User: The target is a bacterial EVE domain-containing protein: MKHWIAVISRAHARIAADSGFLQVCHGKAAPLRKTRAGDEVFIYCPRSEIGSGEILKTVEYQCVFNDDDIYQVEQFPGFKPFRKNVTFNRNFQSVALKDVIGLEFNTDPHWGMLARRGFFEISTHDAELLRIAMRRLE

The starting design is an 88-residue minibinder: DEEEEDEDEYMTEEDARFLRRLLRAMARAYGISASISFYRDEDGRLDFTLSVSSERDLEIVRRQFQFFGGGMLEAISRALQEARRRLQ

Predicted structure:
């Protein structure tokens, strides 16, 4: 099982959560081909929406790929992004990235470059820290 | 000339051509009037400016572009905010 970060707006993430899919890197297929059923994704939202809204810098959701099927949808005539179906964990809550202590990926000087890539693999260590931070404490 | 490996991932020239084609497709599908110009910022990242003719056209572009992420998320946000400023 691999663990990933996806970098999208919270507005995008909410649509994804409501519909049960993940679309990354402008709807490219290649990033999705690197994933397999059972792989875990943490969704990092630098801002609430594109073109407006507010700065967030939060990990908003966690989801898992349901299967290996990469499919296209027609978002509008002439644009057919690739997607995979995922299941979102409804018991996790959002957390500010800065509040998750001990992460490896964001202490790397190349972190800004990884964030710009928009979809990248993280360690089992970092995934466990995010999962612990996102669990409800009740 | 290197395939899209990890170390210098940006919006590529190919991504820029794709974005331009995408904007043309939007213009046909929704009847918007918009144009786009590309440039490199201080960090060498490929970025763009966007011109739209109305708030209606801007909102259509903004809604469709919500599904972008990573480095394009910042570039698209800046371009949309600047385009909105020019309409006001």
């Amino acid at each position: 099982m691999k663990h990933w970060i996806a970098v999208i707006s919270r507005a995008h993430a909410r649509i994804a959560a409501d519909s049960g899919f993940l679309q990354v890197c402008h709807g490219k297929a290649a990033p999705l081909r690197k994933t397999r059923a059972g792989d875990e994704v943490f969704i990092y939202c630098p801002r609430s929406e594109i073109g407006s809204g507010e700065i967030l810098k939060t990990v908003e959701y966690q989801c898992v790929f349901n299967d290996d099927d990469i499919y296209q949808v027609e978002q509008f005539p002439g644009f057919k992004p690739f997607r995979k179906n995922v299941t979102f964990n409804r018991n996790f809550q959002s957390v500010a990235l800065k509040d998750v202590i001990g992460l490896e990926f964001n202490t790397d000087p190349h972190w800004g470059m990884l964030a710009r890539r928009g979809f990248f693999e993280i360690s089992t260590h970092d995934a466990e820290l995010l999962r612990i931070a996102m669990r409800r404490l009740e | 000339d290197e395939e899209e490996e990890d170390e210098d991932e940006y919006m590529t020239e190919e991504d820029a051509r794709f974005l331009r084609r995408l904007l043309r497709a939007m213009a046909r599908a929704y009847g918007i009037s918009a144009s786009i110009s590309f440039y490199r910022d201080e960090d060498g990242r490929l970025d763009f400016t966007l011109s739209v003719s109305s708030e209606r056209d801007l909102e259509i572009v903004r809604r469709q572009f919500q599904f972008f992420g990573g480095g394009m998320l910042e570039a698209i946000s800046r371009a949309l905010q600047e385009a909105r400023r020019r309409l006001q």

How does it sit on the target?

Advisor: Every structure and outcome here is a computer prediction, not a measurement. The binder's first helix lays F18, L22, M26 and Y30 against the target's loop around F76 and F79. Its second and third helices flank the target's I50, and the turn between them meets the target's H26 and forms backbone hydrogen bonds with V7 and R116. This design is the initial baseline.

User: Is S to D at position 77 a neutral change for binding?

Advisor: Yes, it is predicted to be neutral, so the baseline stays. In the binder's third helix, S77 hydrogen-bonds to the target's R47 and G51 backbone. Aspartate keeps the backbone bond and rests against R47 in a salt bridge. The cost of stripping water from a charge may offset that attraction.

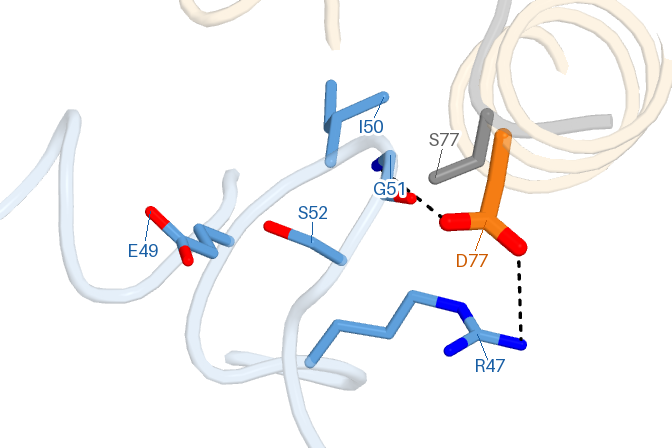
S to D at position 77 near the target's R47 and G51, with the old side chain gray, the new one orange and target residues blue. The close-ups each come from a single predicted structure, whose polar contacts are dashed; only those that persist from model to model count as bonds in the text.

User: Does L to F at position 73 make the binder less effective?

Advisor: Yes, much less effective in the prediction, so leucine stays. In the third helix, L73 nestles among the target's I8, S9, P46, R47 and I50. Phenylalanine touches the same residues, and a few contacts appear elsewhere, so the contacts do not explain the drop. A rigid ring may fit this hollow poorly.

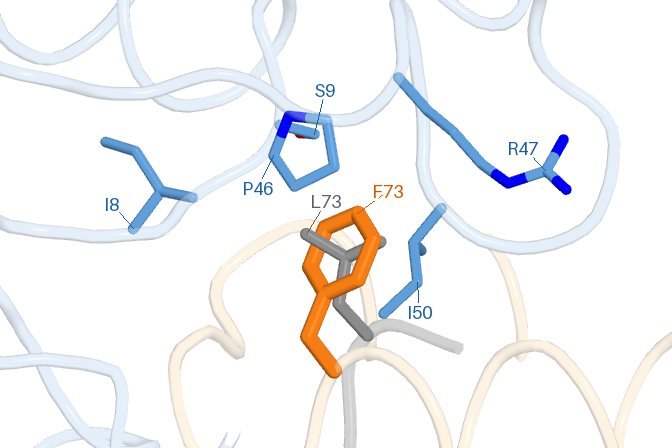
L to F at position 73, beside the target's I8, S9, P46, R47 and I50.

User: Does the binder bind better with R to A at position 62?

Advisor: No, predicted binding is about the same, and the baseline holds. R62, in the binder's second helix, forms a salt bridge with the target's E49, while alanine makes no lasting contact. The bridge appears dispensable.

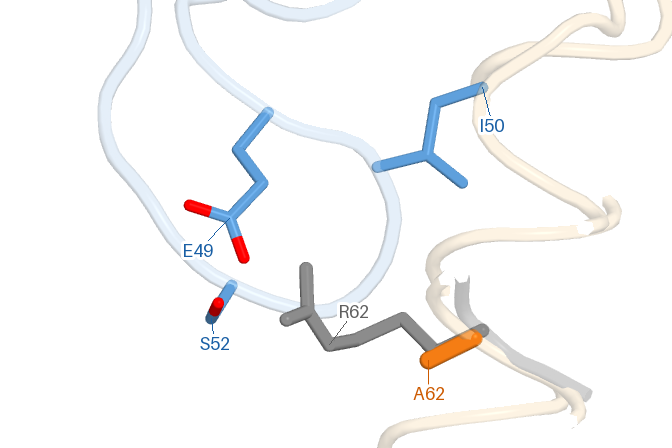
R to A at position 62, near the target's E49.

User: Is R to M at position 62 neutral?

Advisor: Yes, it is computed as neutral, and arginine stays. Methionine trades the bridge to the target's E49 for contact with G51. Charged, small and hydrophobic side chains all fare alike, suggesting little depends on this position.

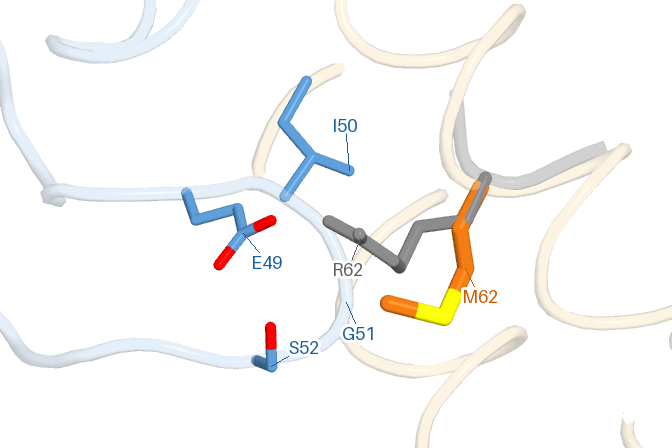
R to M at position 62, near the target's E49 and G51.

User: Does M to Q at position 72 weaken binding?

Advisor: Yes, binding is predicted to weaken, so the replacement is dropped. M72, early in the third helix, lies against the target's H26. Glutamine hydrogen-bonds to that histidine instead, and the binder's L73 loses touch with the target's S9. Nonpolar contact with the ring seems worth more than the hydrogen bond.

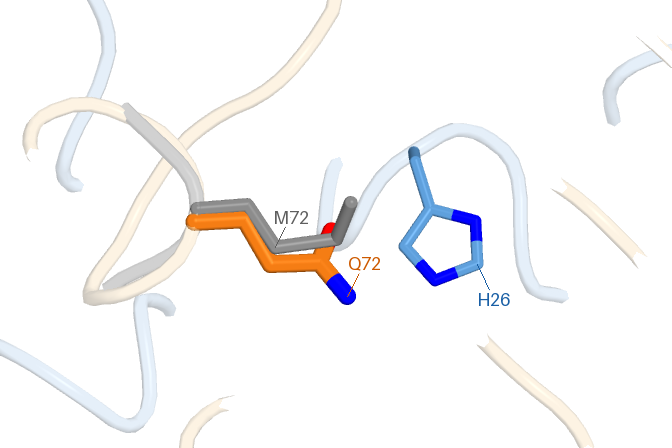
M to Q at position 72, beside the target's H26.

User: Is binding better with S to N at position 77?

Advisor: Yes, predicted binding improves, and this design becomes the baseline. Asparagine keeps serine's hydrogen bonds to the target's R47 and G51 backbone while also resting against R47. Aspartate has similar reach without the benefit, so the advantage may lie in making that contact uncharged.

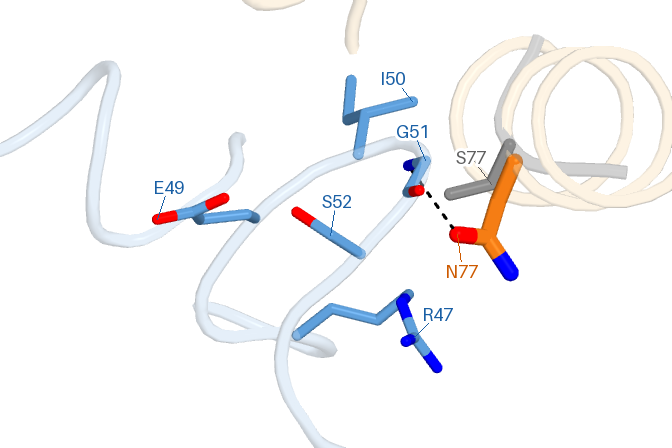
S to N at position 77, near the target's R47 and G51.

User: Is I to A at position 76 a neutral change?

Advisor: No, it is predicted to be beneficial, and the baseline now carries A76 alongside N77. In the third helix, I76 presses on the target's I50, which alanine only grazes. Elsewhere, the binder's A25 gains contact with the target's F76, and its R45 comes near the like-charged target R116. These changes do not clearly explain the gain, though less bulk may let the binder settle better.

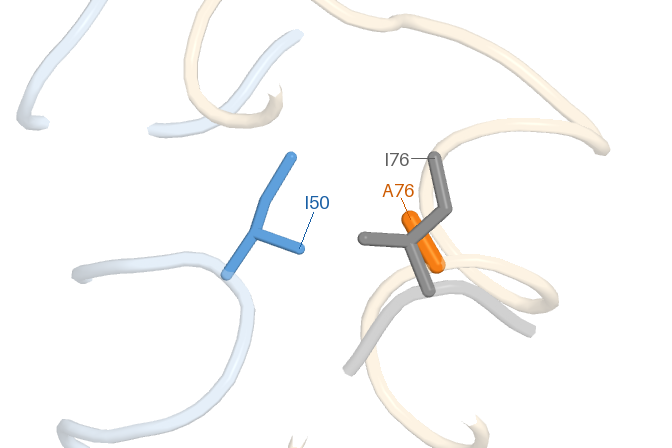
I to A at position 76, beside the target's I50.

User: Does Y to G at position 30 make the binder less effective?

Advisor: Yes, less effective as modelled, so tyrosine stays. Y30, in the first helix, sits against the target's F76. Glycine hardly reaches it, and the binder's L22 and A25 lose that ring too. New contacts from the binder's Q66 and G69 apparently cannot compensate for the loosened hydrophobic patch. Glycine may also destabilize the helix.

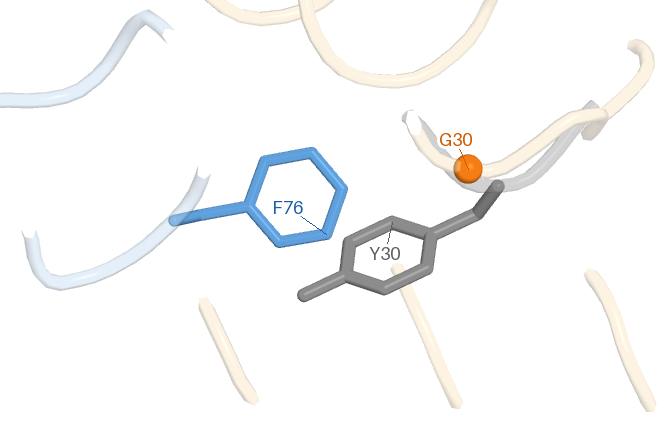
Y to G at position 30, beside the target's F76.

User: Does D to A at position 8 improve binding?

Advisor: No, predicted binding is about the same, and the baseline is unchanged. D8, in the binder's acidic opening loop, forms a salt bridge with the target's R116 in the baseline. Alanine touches the target's M113 and R117 instead, apparently an even trade.

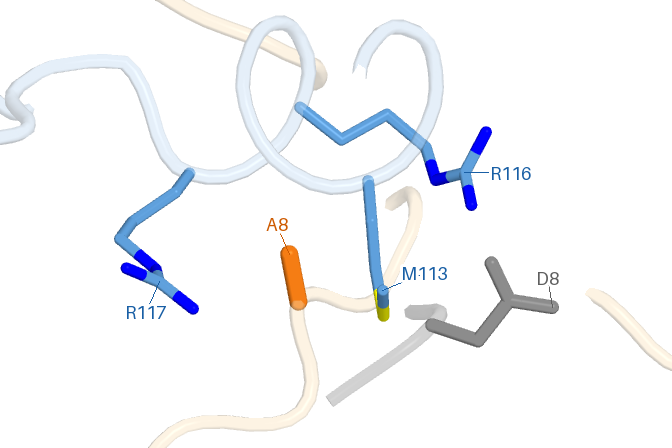
D to A at position 8, near the target's M113, R116 and R117.

User: Is G to S at position 69 neutral?

Advisor: No, it is computed to be beneficial, and S69 joins N77 and A76 in the baseline. G69, in the turn before the third helix, only brushes the target's V7, I8 and H26. Serine hydrogen-bonds to the target's C25 backbone, while the binder's Q66 gains a hydrogen bond to the target's S9 and contact with A11. A small polar side chain plausibly anchors the turn without crowding it.

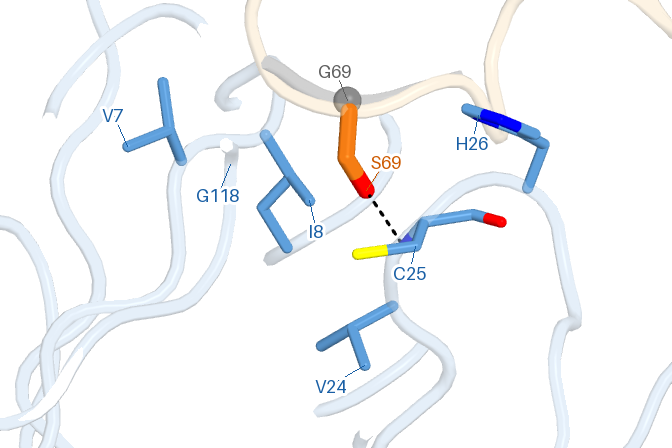
G to S at position 69, near the target's V7, I8, C25 and H26.

User: Does L to E at position 73 reduce binding?

Advisor: Yes, binding is expected to fall, so leucine is retained. Glutamate forms a salt bridge with the target's R47 and still touches I50, but gives up leucine's contacts with I8 and P46. The binder's N77 also loses its hydrogen bond to R47. A charge seems a poor substitute for filling this largely nonpolar hollow.

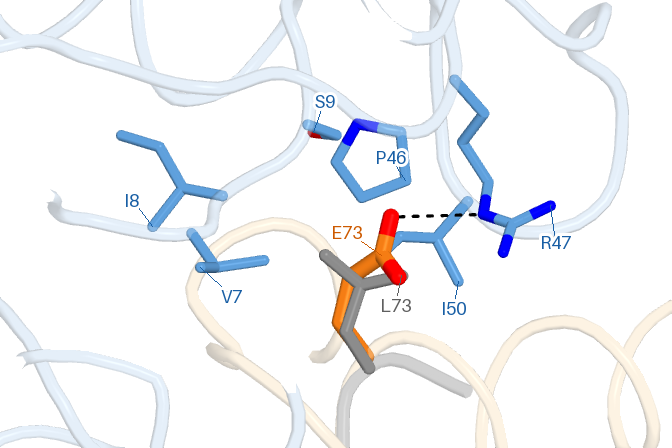
L to E at position 73, near the target's I8, P46, R47 and I50.

User: Does the binder do better with R to H at position 84?

Advisor: No, about the same in the prediction, so arginine remains. Late in the third helix, R84 hydrogen-bonds to the target's G51 backbone. Histidine makes no persistent contact, and the binder's Q66 slips off the target's A11. Neither loss seems to matter much.

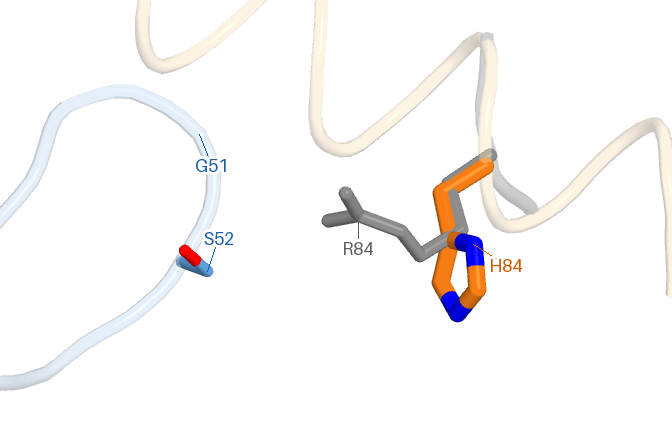
R to H at position 84, near the target's G51 and S52.

User: Is G to A at position 70 a neutral change?

Advisor: No, it is predicted to be strongly detrimental, and glycine is kept. In the turn, G70 forms a backbone-to-backbone hydrogen bond with the target's V7. Alanine loses it and only skims V7, R116 and G118. The binder's Q66 also parts from the target's S9 and A11, and its D8 from R116. Probably even a methyl group is too large here, or the turn needs a backbone shape that favors glycine.

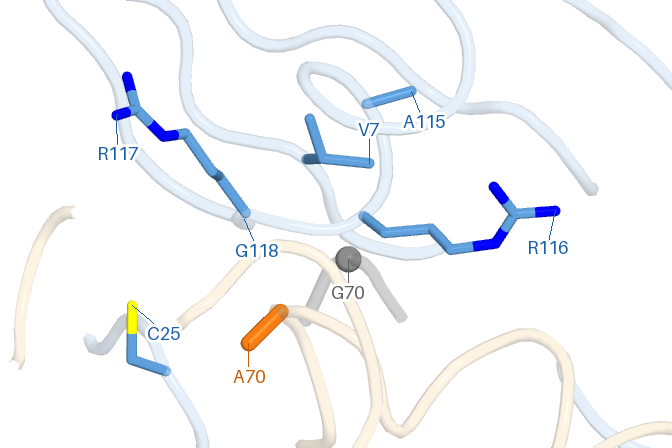
G to A at position 70, near the target's V7, R116 and G118.

User: Does M to A at position 72 make the binder less effective?

Advisor: Yes, far less effective by prediction, so methionine stays. Alanine scarcely reaches the target's H26, and the binder's D8 loses the target's M113 and R116. Together with the milder setback from glutamine, this suggests that both length and nonpolar character matter against H26.

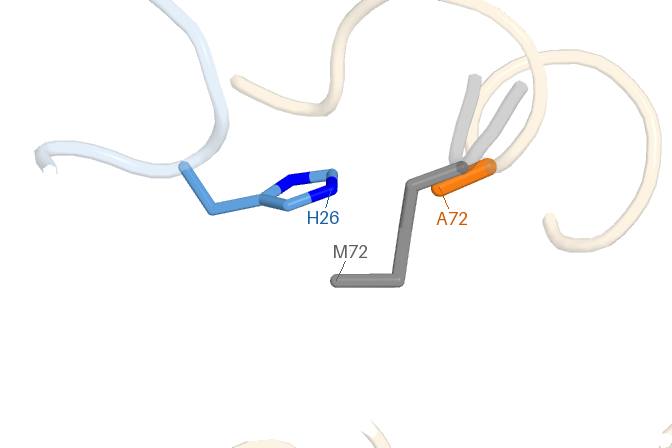
M to A at position 72, beside the target's H26.

User: Is binding better with E to D at position 2?

Advisor: No, computed binding is about the same, and the baseline stands. Neither residue holds a contact with the target from this spot in the opening loop, and the charge is unchanged.

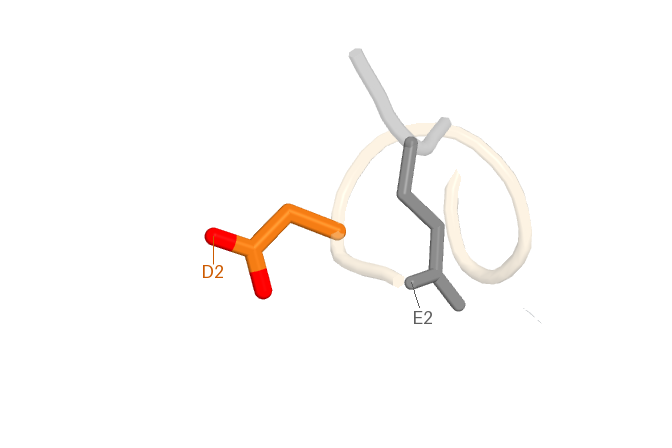
E to D at position 2, with the old binder laid onto the new pose and no target residue close enough to draw.

User: Is L to W at position 73 neutral?

Advisor: No, it is predicted to be highly detrimental and is not kept. Tryptophan still meets the target's R47 and I50, but exchanges I8 and P46 for S9 and E49. The binder's N77 loses its hydrogen bond to R47, and its E9 engages the target's M113 and R117 as its D8 lets go. As with phenylalanine, the ring seems ill-shaped for the hollow.

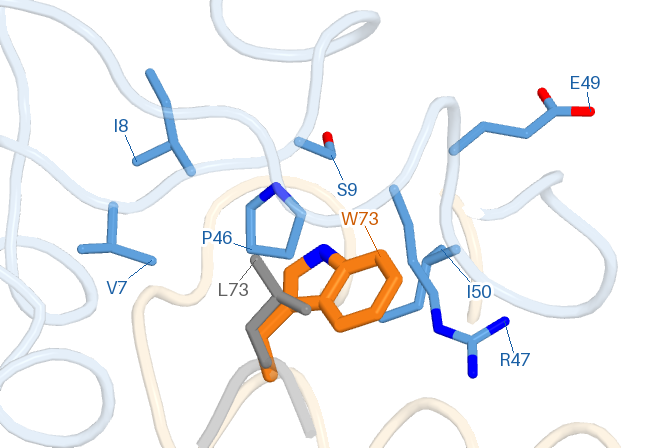
L to W at position 73, near the target's I8, S9, P46, R47, E49 and I50.

User: Which design is best overall?

Advisor: The one combining S to N at position 77, I to A at position 76 and G to S at position 69: DEEEEDEDEYMTEEDARFLRRLLRAMARAYGISASISFYRDEDGRLDFTLSVSSERDLEIVRRQFQFFSGGMLEAANRALQEARRRLQ

It is predicted to bind far better than the starting design, with a confidently modelled interface.

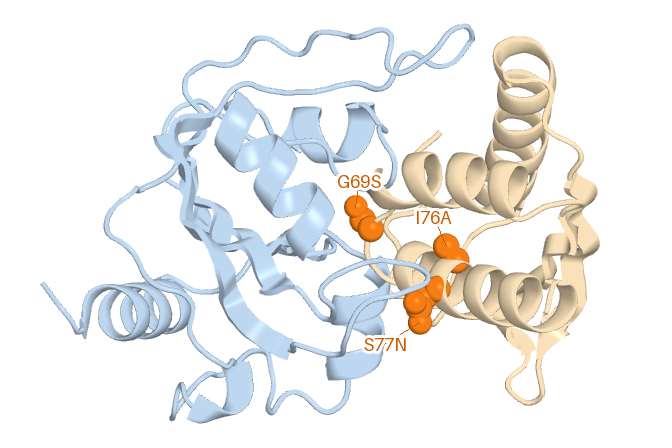
The final complex, with the target pale blue, the binder pale orange and the side chains that differ from the start as orange spheres.

User: What does this target want from a binder?

Advisor: The predictions favor a closely fitted turn and start of the third helix. That means serine at binder position 69 to bond with the target's C25 backbone, glycine at 70 against V7, methionine at 72 on H26, and leucine at 73 among I8, P46, R47 and I50. Further along, they favor small alanine at 76 and uncharged asparagine at 77, facing the target's R47 and G51. In the first helix, they favor keeping tyrosine at 30 against the target's F76.

Binder positions 2, 8, 62 and 84 tolerate the replacements tried, and salt bridges seem to add little at the positions tested. The predictions disfavor even a small side chain at 70, a short or polar one at 72, an aromatic or acidic one at 73, and glycine at 30.